Researcher: This site on the bacterial Death-on-curing protein mixes greasy helical surface with charged side chains and an N-terminal loop. An antibody Fv has to cover the nonpolar parts without stranding the polar groups it buries.

The target sequence is: MPRDYLTVADVLGMHIVLMQRYGGAGGVRDPGALEAALFRPQTGYYADIIAEAAALLESLAINHPFVDGNKRIAFAAADVFLRINGWCLKRPSMVIHKEMLQLFETGTFDIAHIEPWLREFAMTQE

The starting Fv is: VH: QVQLQESGPGLVKPSQTLSLTCTVSAYSISSIYRWNWIRQHPGKGLEWIGYIFLVGYTNYNPSLKSRVTISRDTSKNQFSLKLSSVTAADTAVYYCARGGRRRWFDSWGQGTTLTVSS VL: DIQMTQSPSSLSASVGDRVTITCRASQNINNYLAWYQQKPGKVPKPLIYSASSLYSGVPSRFSGSGSGTDFTLTISSLQPEDVATYFCHQGYGGTSTFGAGTKLELK

The two are predicted to dock like this:
Amino acid sequence: MPRDYLTVADVLGMHIVLMQRYGGAGGVRDPGALEAALFRPQTGYYADIIAEAAALLESLAINHPFVDGNKRIAFAAADVFLRINGWCLKRPSMVIHKEMLQLFETGTFDIAHIEPWLREFAMTQE
Amino acid sequence: QVQLQESGPGLVKPSQTLSLTCTVSAYSISSIYRWNWIRQHPGKGLEWIGYIFLVGYTNYNPSLKSRVTISRDTSKNQFSLKLSSVTAADTAVYYCARGGRRRWFDSWGQGTTLTVSS
Amino acid sequence: DIQMTQSPSSLSASVGDRVTITCRASQNINNYLAWYQQKPGKVPKPLIYSASSLYSGVPSRFSGSGSGTDFTLTISSLQPEDVATYFCHQGYGGTSTFGAGTKLELK
Repeated sequence: MPRDYLTVADVLGMHIVLMQRYGGAGGVRDPGALEAALFRPQTGYYADIIAEAAALLESLAINHPFVDGNKRIAFAAADVFLRINGWCLKRPSMVIHKEMLQLFETGTFDIAHIEPWLREFAMTQE
Repeated sequence: QVQLQESGPGLVKPSQTLSLTCTVSAYSISSIYRWNWIRQHPGKGLEWIGYIFLVGYTNYNPSLKSRVTISRDTSKNQFSLKLSSVTAADTAVYYCARGGRRRWFDSWGQGTTLTVSS
Repeated sequence: DIQMTQSPSSLSASVGDRVTITCRASQNINNYLAWYQQKPGKVPKPLIYSASSLYSGVPSRFSGSGSGTDFTLTISSLQPEDVATYFCHQGYGGTSTFGAGTKLELK
């Protein structure tokens, strides 16, 4: 099955809903950073879908393509990307959020730490 | 096998809001599939209107975006289209469709004709 | 917006003929192209997804080819039940657009 990647239009629609639901300013700060983050998983560099999801998560959170809500959209995009490709994150969202914040606080929010972290609870849907 | 069925008024006056509902059977609208509205104008081609999926994420055709709202009622397994400020140009057969991977439309409703007439 | 230019707009062919319908995208859409068949008075039905993969139950006389911007639907040996309008569709970029359609009739 060919991989189904998120597009700029998908992520823009998601970001609107997330800002309405959780608050925060709408709008794109850096369109090129958004495009780059969404292309990165598609380069063929990453070994599997979990590595691709980690790259997506890192890039959206670090590149700051939006005015607001970059961490929230980064997680939502990685989660949706996995789900539309037949994977799911088997861990409560509040726990994942707390763990994600710990990666930021400890200066380890990078693909080398994100990828093995996602592998702990990413599973195929059957 | 998933089934989709459109329902709506058939006739709408200019400047009013068109409102259609799609009832989905045998499959949850909260699943990974995108739930689409597509229309076919008389003697013309198909035009994608938009979708809703997962927790309520939406995406719309840019040419219609200012007039379109797609929403859902998960308790009834239904999703709906509202198109405001209609004109005769909005007269069409309206389909709901399930979007699979790469957004191909693998299941279609039977369509409902919507006429905008004074 | 990604424009899909489909040709021809109509054609007539005889049973047994090889039929070719083309679709051109205004930008690279990789293989995010599908083909649909709409028989008179009926709803569209999927034929081909991902440019070349046959949908379940579609006869093997149908084939799709191409990638990038230029795509082709081929019917290797036309049958009477293939009378329909054929639409291409791109799903790239998060929006969907359709070709204007090709009306296929028997000669």

Numbering runs sequentially along each chain. How does the Fv sit?

Modeller: The structures and every effect on binding are estimates from structure prediction, not measurements. Heavy Phe53, Leu54 and Tyr57 gather around target Val80. Heavy Arg34 and Arg103 form salt bridges with target Asp4 and Asp10, and heavy Tyr51 hydrogen-bonds to Asp10. This design is our reference until a step improves on it.

Researcher: Would heavy R102E, in CDR-H3, hurt the grip on the target?

Modeller: Yes, it is predicted to weaken binding greatly. Heavy Arg102 rests against target Pro2 and hydrogen-bonds to the Arg3 backbone. With glutamate, the Fv finds no reliable placement. A carboxylate cannot donate that bond, and may be repelled by target Asp4.

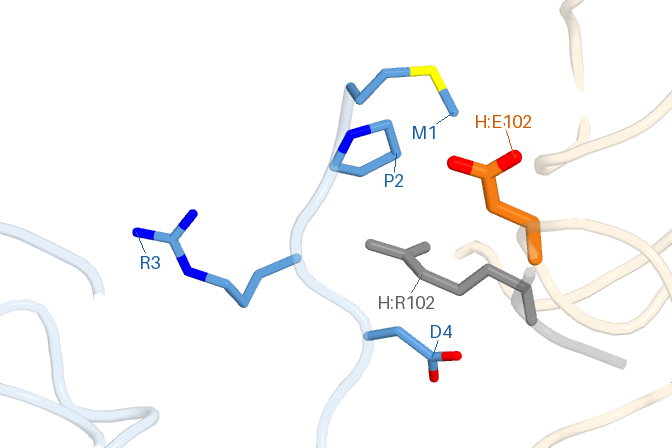
Heavy R102E, laid onto the earlier pose near target Pro2, Arg3 and Asp4, with the old side chain gray, the new one orange and target residues blue. Each close-up shows one of several predicted models, with close polar atoms joined by dashes; the text counts only contacts that most of the models share.

Researcher: Compare light S50P, in CDR-L2, with the reference: which binds more tightly?

Modeller: Neither; they look about equivalent in the prediction. Light Ser50 only grazes target Pro2, and proline makes no lasting contact. Heavy Ile32 also loses touch with target Arg83, apparently at little cost. We keep serine.

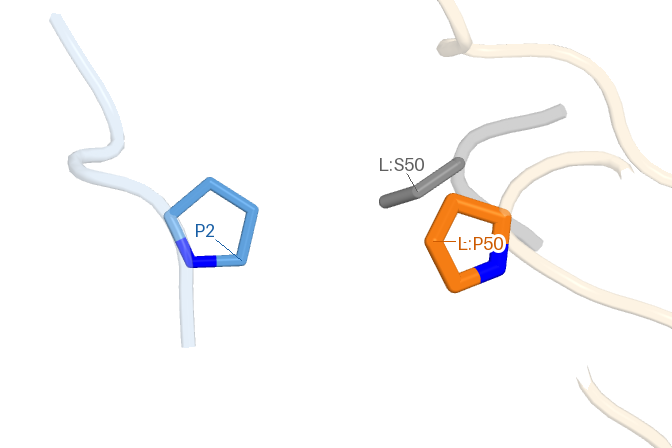
Light S50P beside target Pro2.

Researcher: Would light G93H+G94L, in CDR-L3, disrupt binding?

Modeller: Yes, predicted binding is badly disrupted. Both glycines skim target Thr7 and Ala9, and light Gly94 also brushes Asp10. The variant has no dependable pose. Two bulky side chains may crowd this close approach, though neither can be blamed individually.

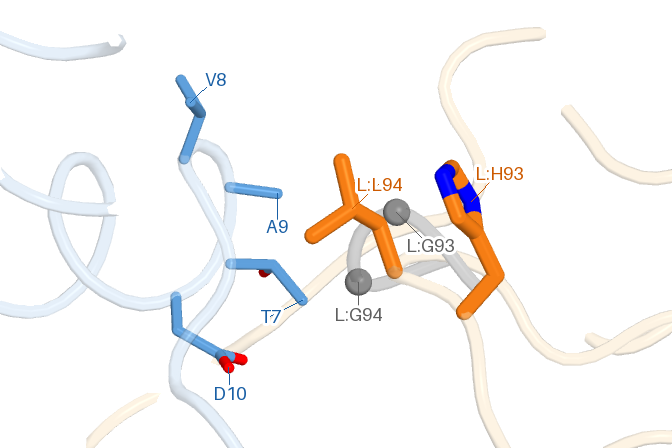
Light G93H+G94L near target Thr7, Ala9 and Asp10.

Researcher: Would heavy R101P, in CDR-H3, loosen the hold?

Modeller: Yes, it is expected to weaken binding. Heavy Arg101 lies against target Met1 and hydrogen-bonds to the Pro2 backbone and to Asn85, linking the N-terminus with a helix. Proline lacks the reach and the donors, which probably explains why the placement becomes uncertain.

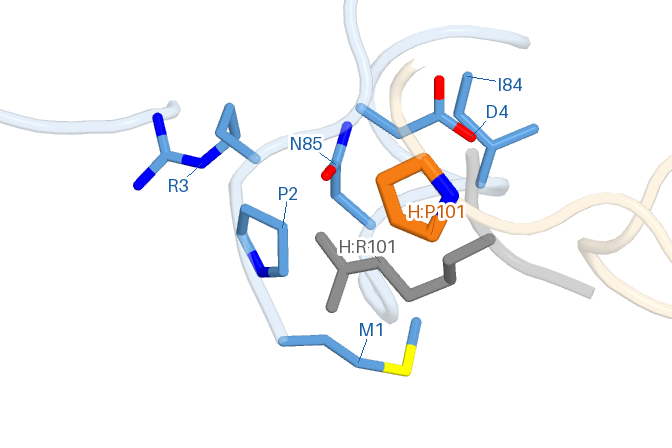
Heavy R101P near target Met1, Pro2 and Asn85.

Researcher: Between heavy V55N, in CDR-H2, and the reference, which binds more tightly?

Modeller: The V55N variant, by a wide predicted margin, so it becomes the reference. Valine and asparagine make the same backbone hydrogen bond to target Arg21. Elsewhere, heavy Leu54 gains contact with target Arg83, while heavy Arg34 loses its salt bridge to Asp4. Asparagine tolerates backbone angles that branched valine resists, so it may let the loop settle better, but the contacts alone don't explain so large a gain.

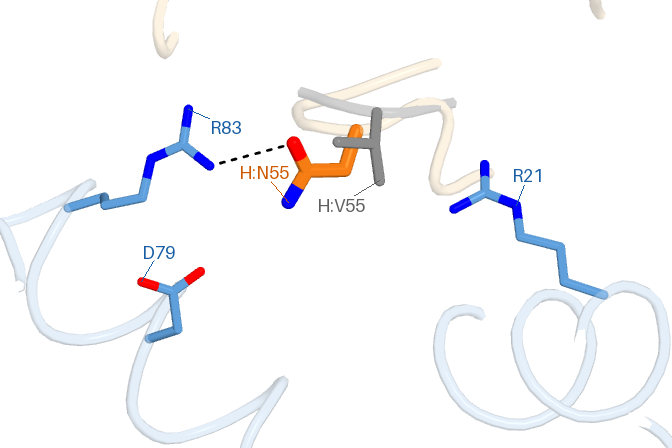
Heavy V55N near target Arg21, Asp79 and Arg83.

Researcher: Would heavy R102L + light G93D disrupt binding?

Modeller: No, the pair enhances predicted binding, and both are carried forward. Heavy Arg102 by now only leans on target Pro2; leucine keeps that contact and reaches Asp4 too. Light Asp93 grazes target Thr7 and Ala9 as glycine does, and heavy Asn59 loses a hydrogen bond to the Ala9 backbone. Leucine plausibly suits the nonpolar proline ring, but the credit cannot be divided.

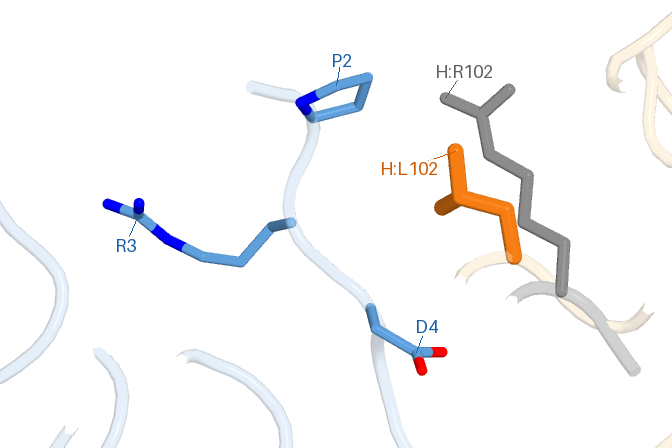
Heavy R102L beside target Pro2, Arg3 and Asp4.

Researcher: Would heavy Y57Q, in CDR-H2, hurt the grip?

Modeller: Yes, modelled binding falls sharply. Heavy Tyr57 spreads over target Met14, Val17, Leu18 and Val80, and with glutamine no convincing complex emerges. A flexible, polar amide is probably a poor replacement for a broad ring on this hydrophobic patch.

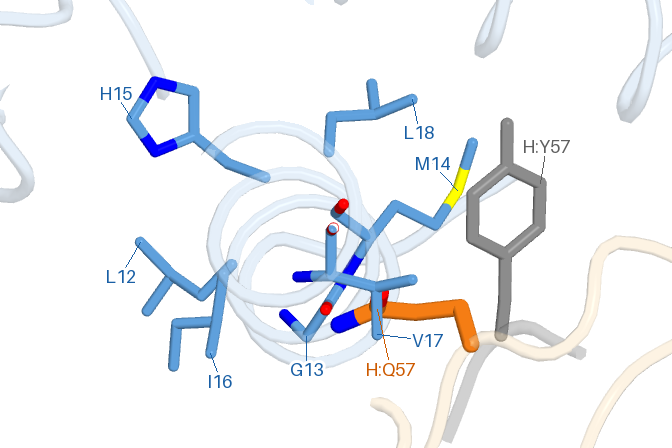
Heavy Y57Q, laid onto the earlier pose near target Met14, Val17 and Leu18.

Researcher: Compare heavy R103K + light Y32G, in CDR-H3 and CDR-L1, with the reference: which holds better?

Modeller: The reference does, by far, in the prediction. Heavy Arg103 bridges target Asp4 and Asp10 and hydrogen-bonds to the Tyr5 backbone; lysine keeps only the Asp4 bridge. Light Gly32 gives up the tyrosine's faint contact with target Arg3, and heavy Asn59 slips off Ala9. Lysine's compact charge may not span partners as a guanidinium group can, though the missing tyrosine could matter too.

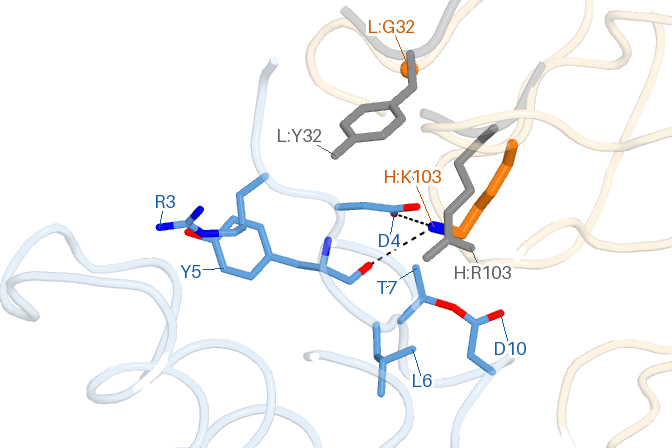
Heavy R103K + light Y32G near target Arg3, Asp4, Tyr5 and Asp10.

Researcher: Would heavy F53Y+R103K, in CDR-H2 and CDR-H3, disrupt binding?

Modeller: Yes, severely in the model, and the Fv sits differently. Heavy Phe53 rests on target Val80, whereas the tyrosine lands on Ala36 and Phe39. Heavy Lys103 holds none of arginine's partners. A hydroxyl may be unwelcome at the hydrophobic patch, but lysine is an equally plausible culprit.

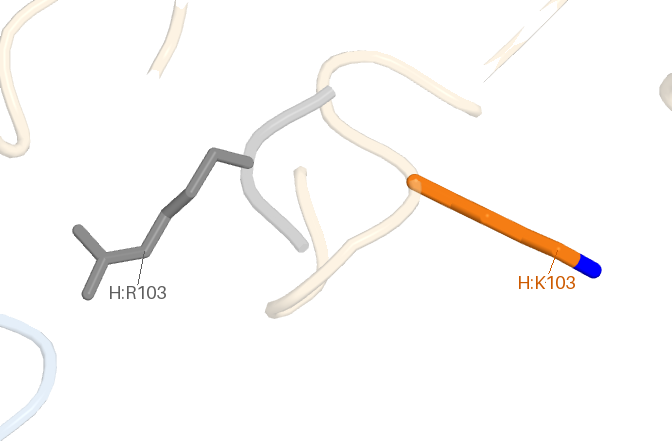
Heavy R103K, with the old binder laid onto the new pose and no target residue near enough to draw.

Researcher: Would heavy R34K+N59Q, in CDR-H1 and CDR-H2, weaken the hold?

Modeller: No, it is predicted to improve it, and this becomes the reference. Heavy Arg34, which in the outgoing reference again bridges both target Asp4 and Asp10, gives way to a lysine that pairs with Asp10 alone. Heavy Gln59 keeps asparagine's contact with target Ala9 and adds a hydrogen bond to its backbone, perhaps through its extra reach. Heavy Arg103 loses its Asp10 bridge, so more salt bridges need not mean a better design. Either substitution could drive the gain.

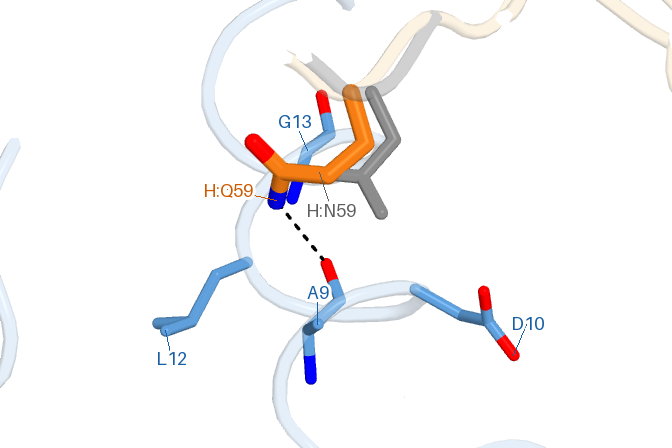
Heavy N59Q near target Ala9, Asp10, Leu12 and Gly13.

Researcher: Which binds more tightly, heavy Y57N+L102I or the reference?

Modeller: The reference is expected to, by a long way. Heavy Tyr57 covers the patch around target Val17 and heavy Leu102 touches Pro2, while the variant cannot be placed with confidence. As with glutamine, losing the ring is the likely cause, although isoleucine's different branching may contribute.

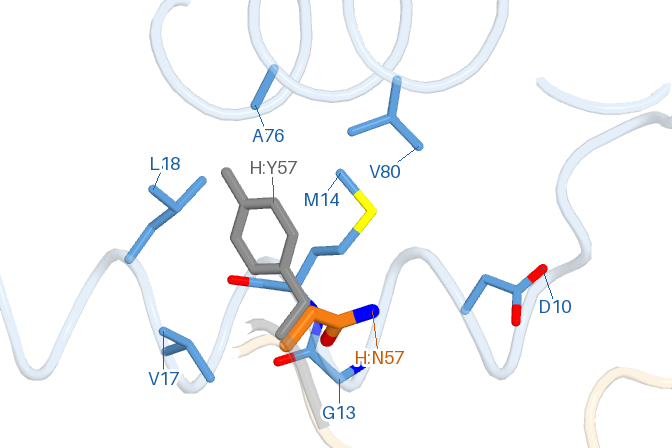
Heavy Y57N, laid onto the earlier pose near target Met14, Val17, Leu18 and Val80.

Researcher: Would heavy N55V+L102R, restoring two starting residues, disrupt binding?

Modeller: Yes, predicted binding suffers heavily. Heavy Val55 retains the backbone bond to target Arg21, but heavy Arg102 leaves Pro2 and only brushes Asp4. Heavy Leu54 loses target Arg83 and heavy Ile32 loses Ile84, while light Asp93 gains a backbone hydrogen bond to Thr7. The Leu54 contact arrives with Asn55 and leaves with it, which supports the idea that asparagine helps seat the loop.

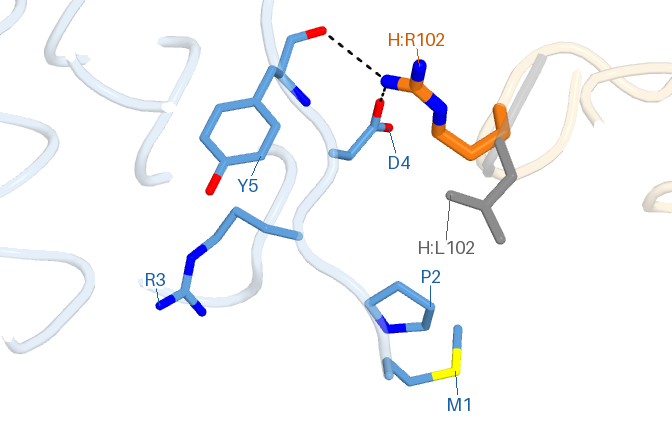
Heavy L102R near target Pro2, Arg3 and Asp4.

Researcher: Would heavy Q59N + light D93G hurt the grip?

Modeller: Yes, the computed loss is large. Heavy Asn59 still touches target Ala9 but lacks glutamine's bond to its backbone. Light Gly93 trades aspartate's glancing contacts for a backbone hydrogen bond to target Thr7. The shorter amide may be responsible, or aspartate may help in a way the contacts don't show.

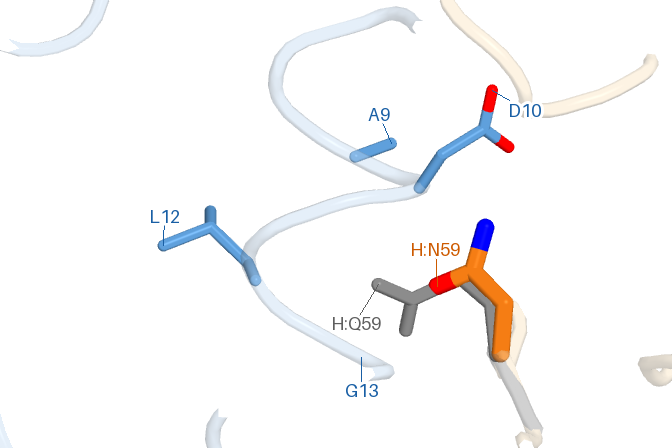
Heavy Q59N near target Ala9 and Asp10.

Researcher: Compare light D93V+G94N with the reference: which binds more tightly?

Modeller: The reference, by a large predicted margin. Light Asp93 and Gly94 just skim target Thr7 and Ala9, yet replacing them leaves no trustworthy pose. Both variants that replace Gly94 fare badly, suggesting a need for its small size or flexibility, though position 93 changes each time too.

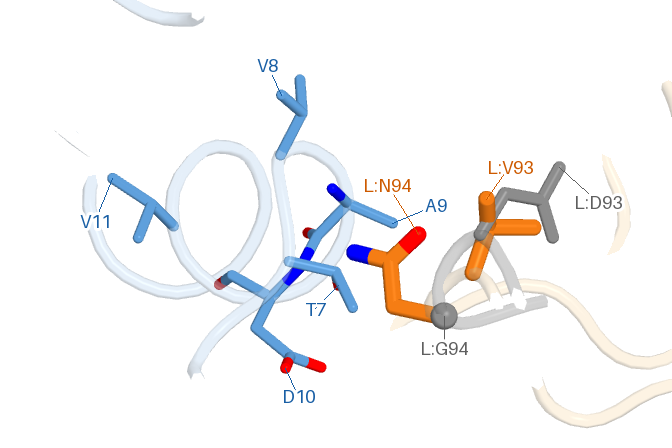
Light D93V+G94N, laid onto the earlier pose near target Thr7, Ala9 and Asp10.

Researcher: Would heavy Q59N+W104T, in CDR-H2 and CDR-H3, disrupt binding?

Modeller: Yes, it is strongly disrupted in the model. Heavy Asn59 again touches target Ala9 without the backbone bond. Neither tryptophan nor threonine at heavy 104 makes a lasting target contact, so any cost there is presumably indirect, perhaps through weaker support for CDR-H3.

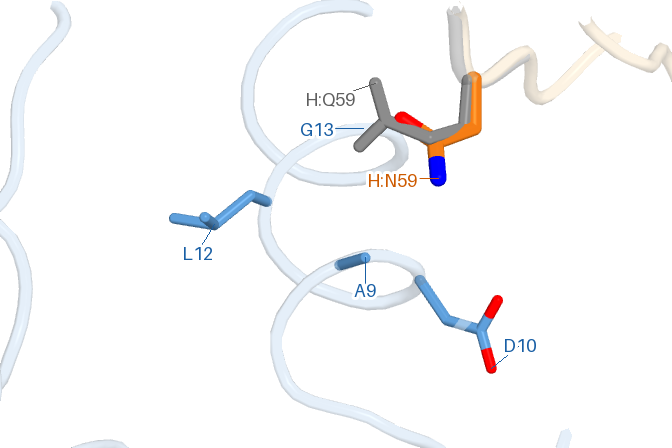
Heavy Q59N beside target Ala9, Asp10, Leu12 and Gly13.

Researcher: Would heavy N55D+R103K loosen the hold?

Modeller: Yes, predicted binding is far weaker. Heavy Asn55 bonds through its backbone to target Arg21 and heavy Arg103 bonds to the Tyr5 backbone, but the variant has no settled placement. Aspartate might look attractive beside target Arg21 and Arg83, yet we cannot judge it alone here, since every variant carrying Lys103 does poorly.

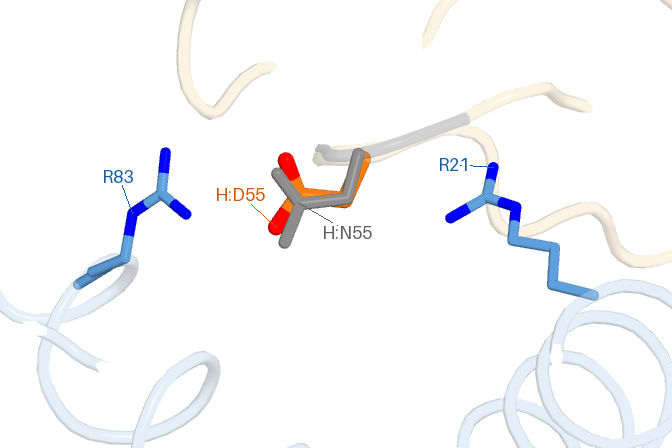
Heavy N55D, laid onto the earlier pose near target Arg21 and Arg83.

Researcher: Between heavy Q59N+L102R and the reference, which binds more tightly?

Modeller: The reference does, with a plain predicted advantage. Heavy Asn59 keeps contact with target Ala9 but drops the hydrogen bond, and heavy Arg102 has no steady partner where leucine rests on Pro2. Both losses echo earlier steps, though their shares remain unknown.

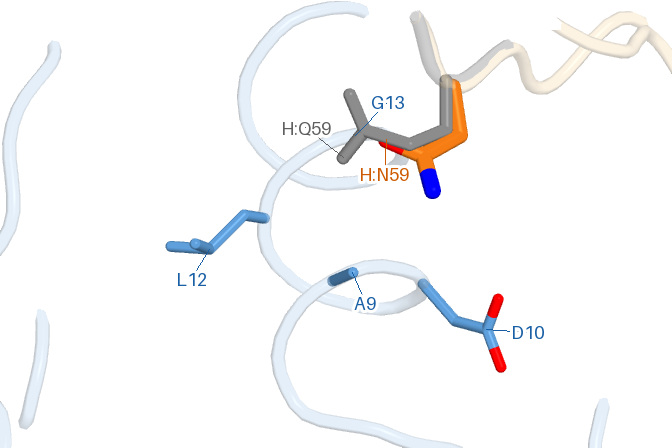
Heavy Q59N next to target Ala9, Asp10 and Gly13.

Researcher: Which design comes out best overall?

Modeller: The one carrying heavy R34K+V55N+N59Q+R102L + light G93D. It is predicted to bind far better than the start, with a confidently modelled interface.

Its sequence is: VH: QVQLQESGPGLVKPSQTLSLTCTVSAYSISSIYKWNWIRQHPGKGLEWIGYIFLNGYTQYNPSLKSRVTISRDTSKNQFSLKLSSVTAADTAVYYCARGGRLRWFDSWGQGTTLTVSS VL: DIQMTQSPSSLSASVGDRVTITCRASQNINNYLAWYQQKPGKVPKPLIYSASSLYSGVPSRFSGSGSGTDFTLTISSLQPEDVATYFCHQGYDGTSTFGAGTKLELK

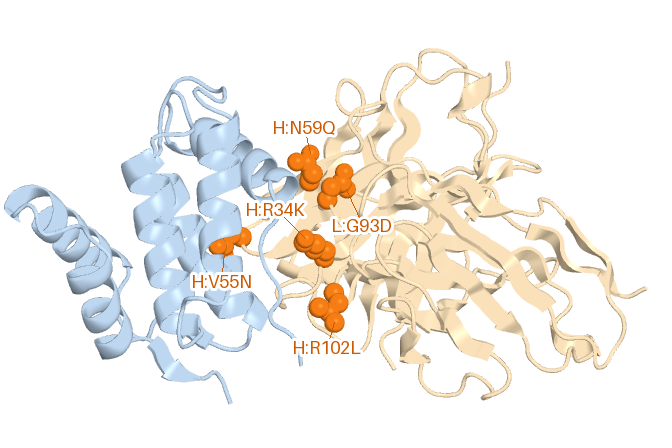
The whole final complex, with the target pale blue, the binder pale orange and side chains that differ from the start as orange spheres.

Researcher: What does this target want from a binder?

Modeller: The predictions favor an interface carried by the heavy chain. On the helices, they favor the aromatic ring of Tyr57 over target Met14, Val17, Leu18 and Val80, supported by nonpolar Phe53 and Leu54. Heavy Asn55, beside target Arg21, is the only improvement isolated to one substitution.

Along the target's N-terminal stretch, they favor long hydrogen-bond donors at heavy Arg101 and Arg103, and leucine at heavy 102 against Pro2. Heavy Lys34 and Tyr51 meet target Asp10, and heavy Gln59 reaches the Ala9 backbone. Lys34, Gln59, Leu102 and light Asp93 all enter in pairs, so their individual value is less certain.

The predictions disfavor an amide at heavy 57, proline at heavy 101 and glutamate at heavy 102. On evidence from combined substitutions only, they also argue against lysine at heavy 103, shortening heavy Gln59 and adding a side chain at light Gly94.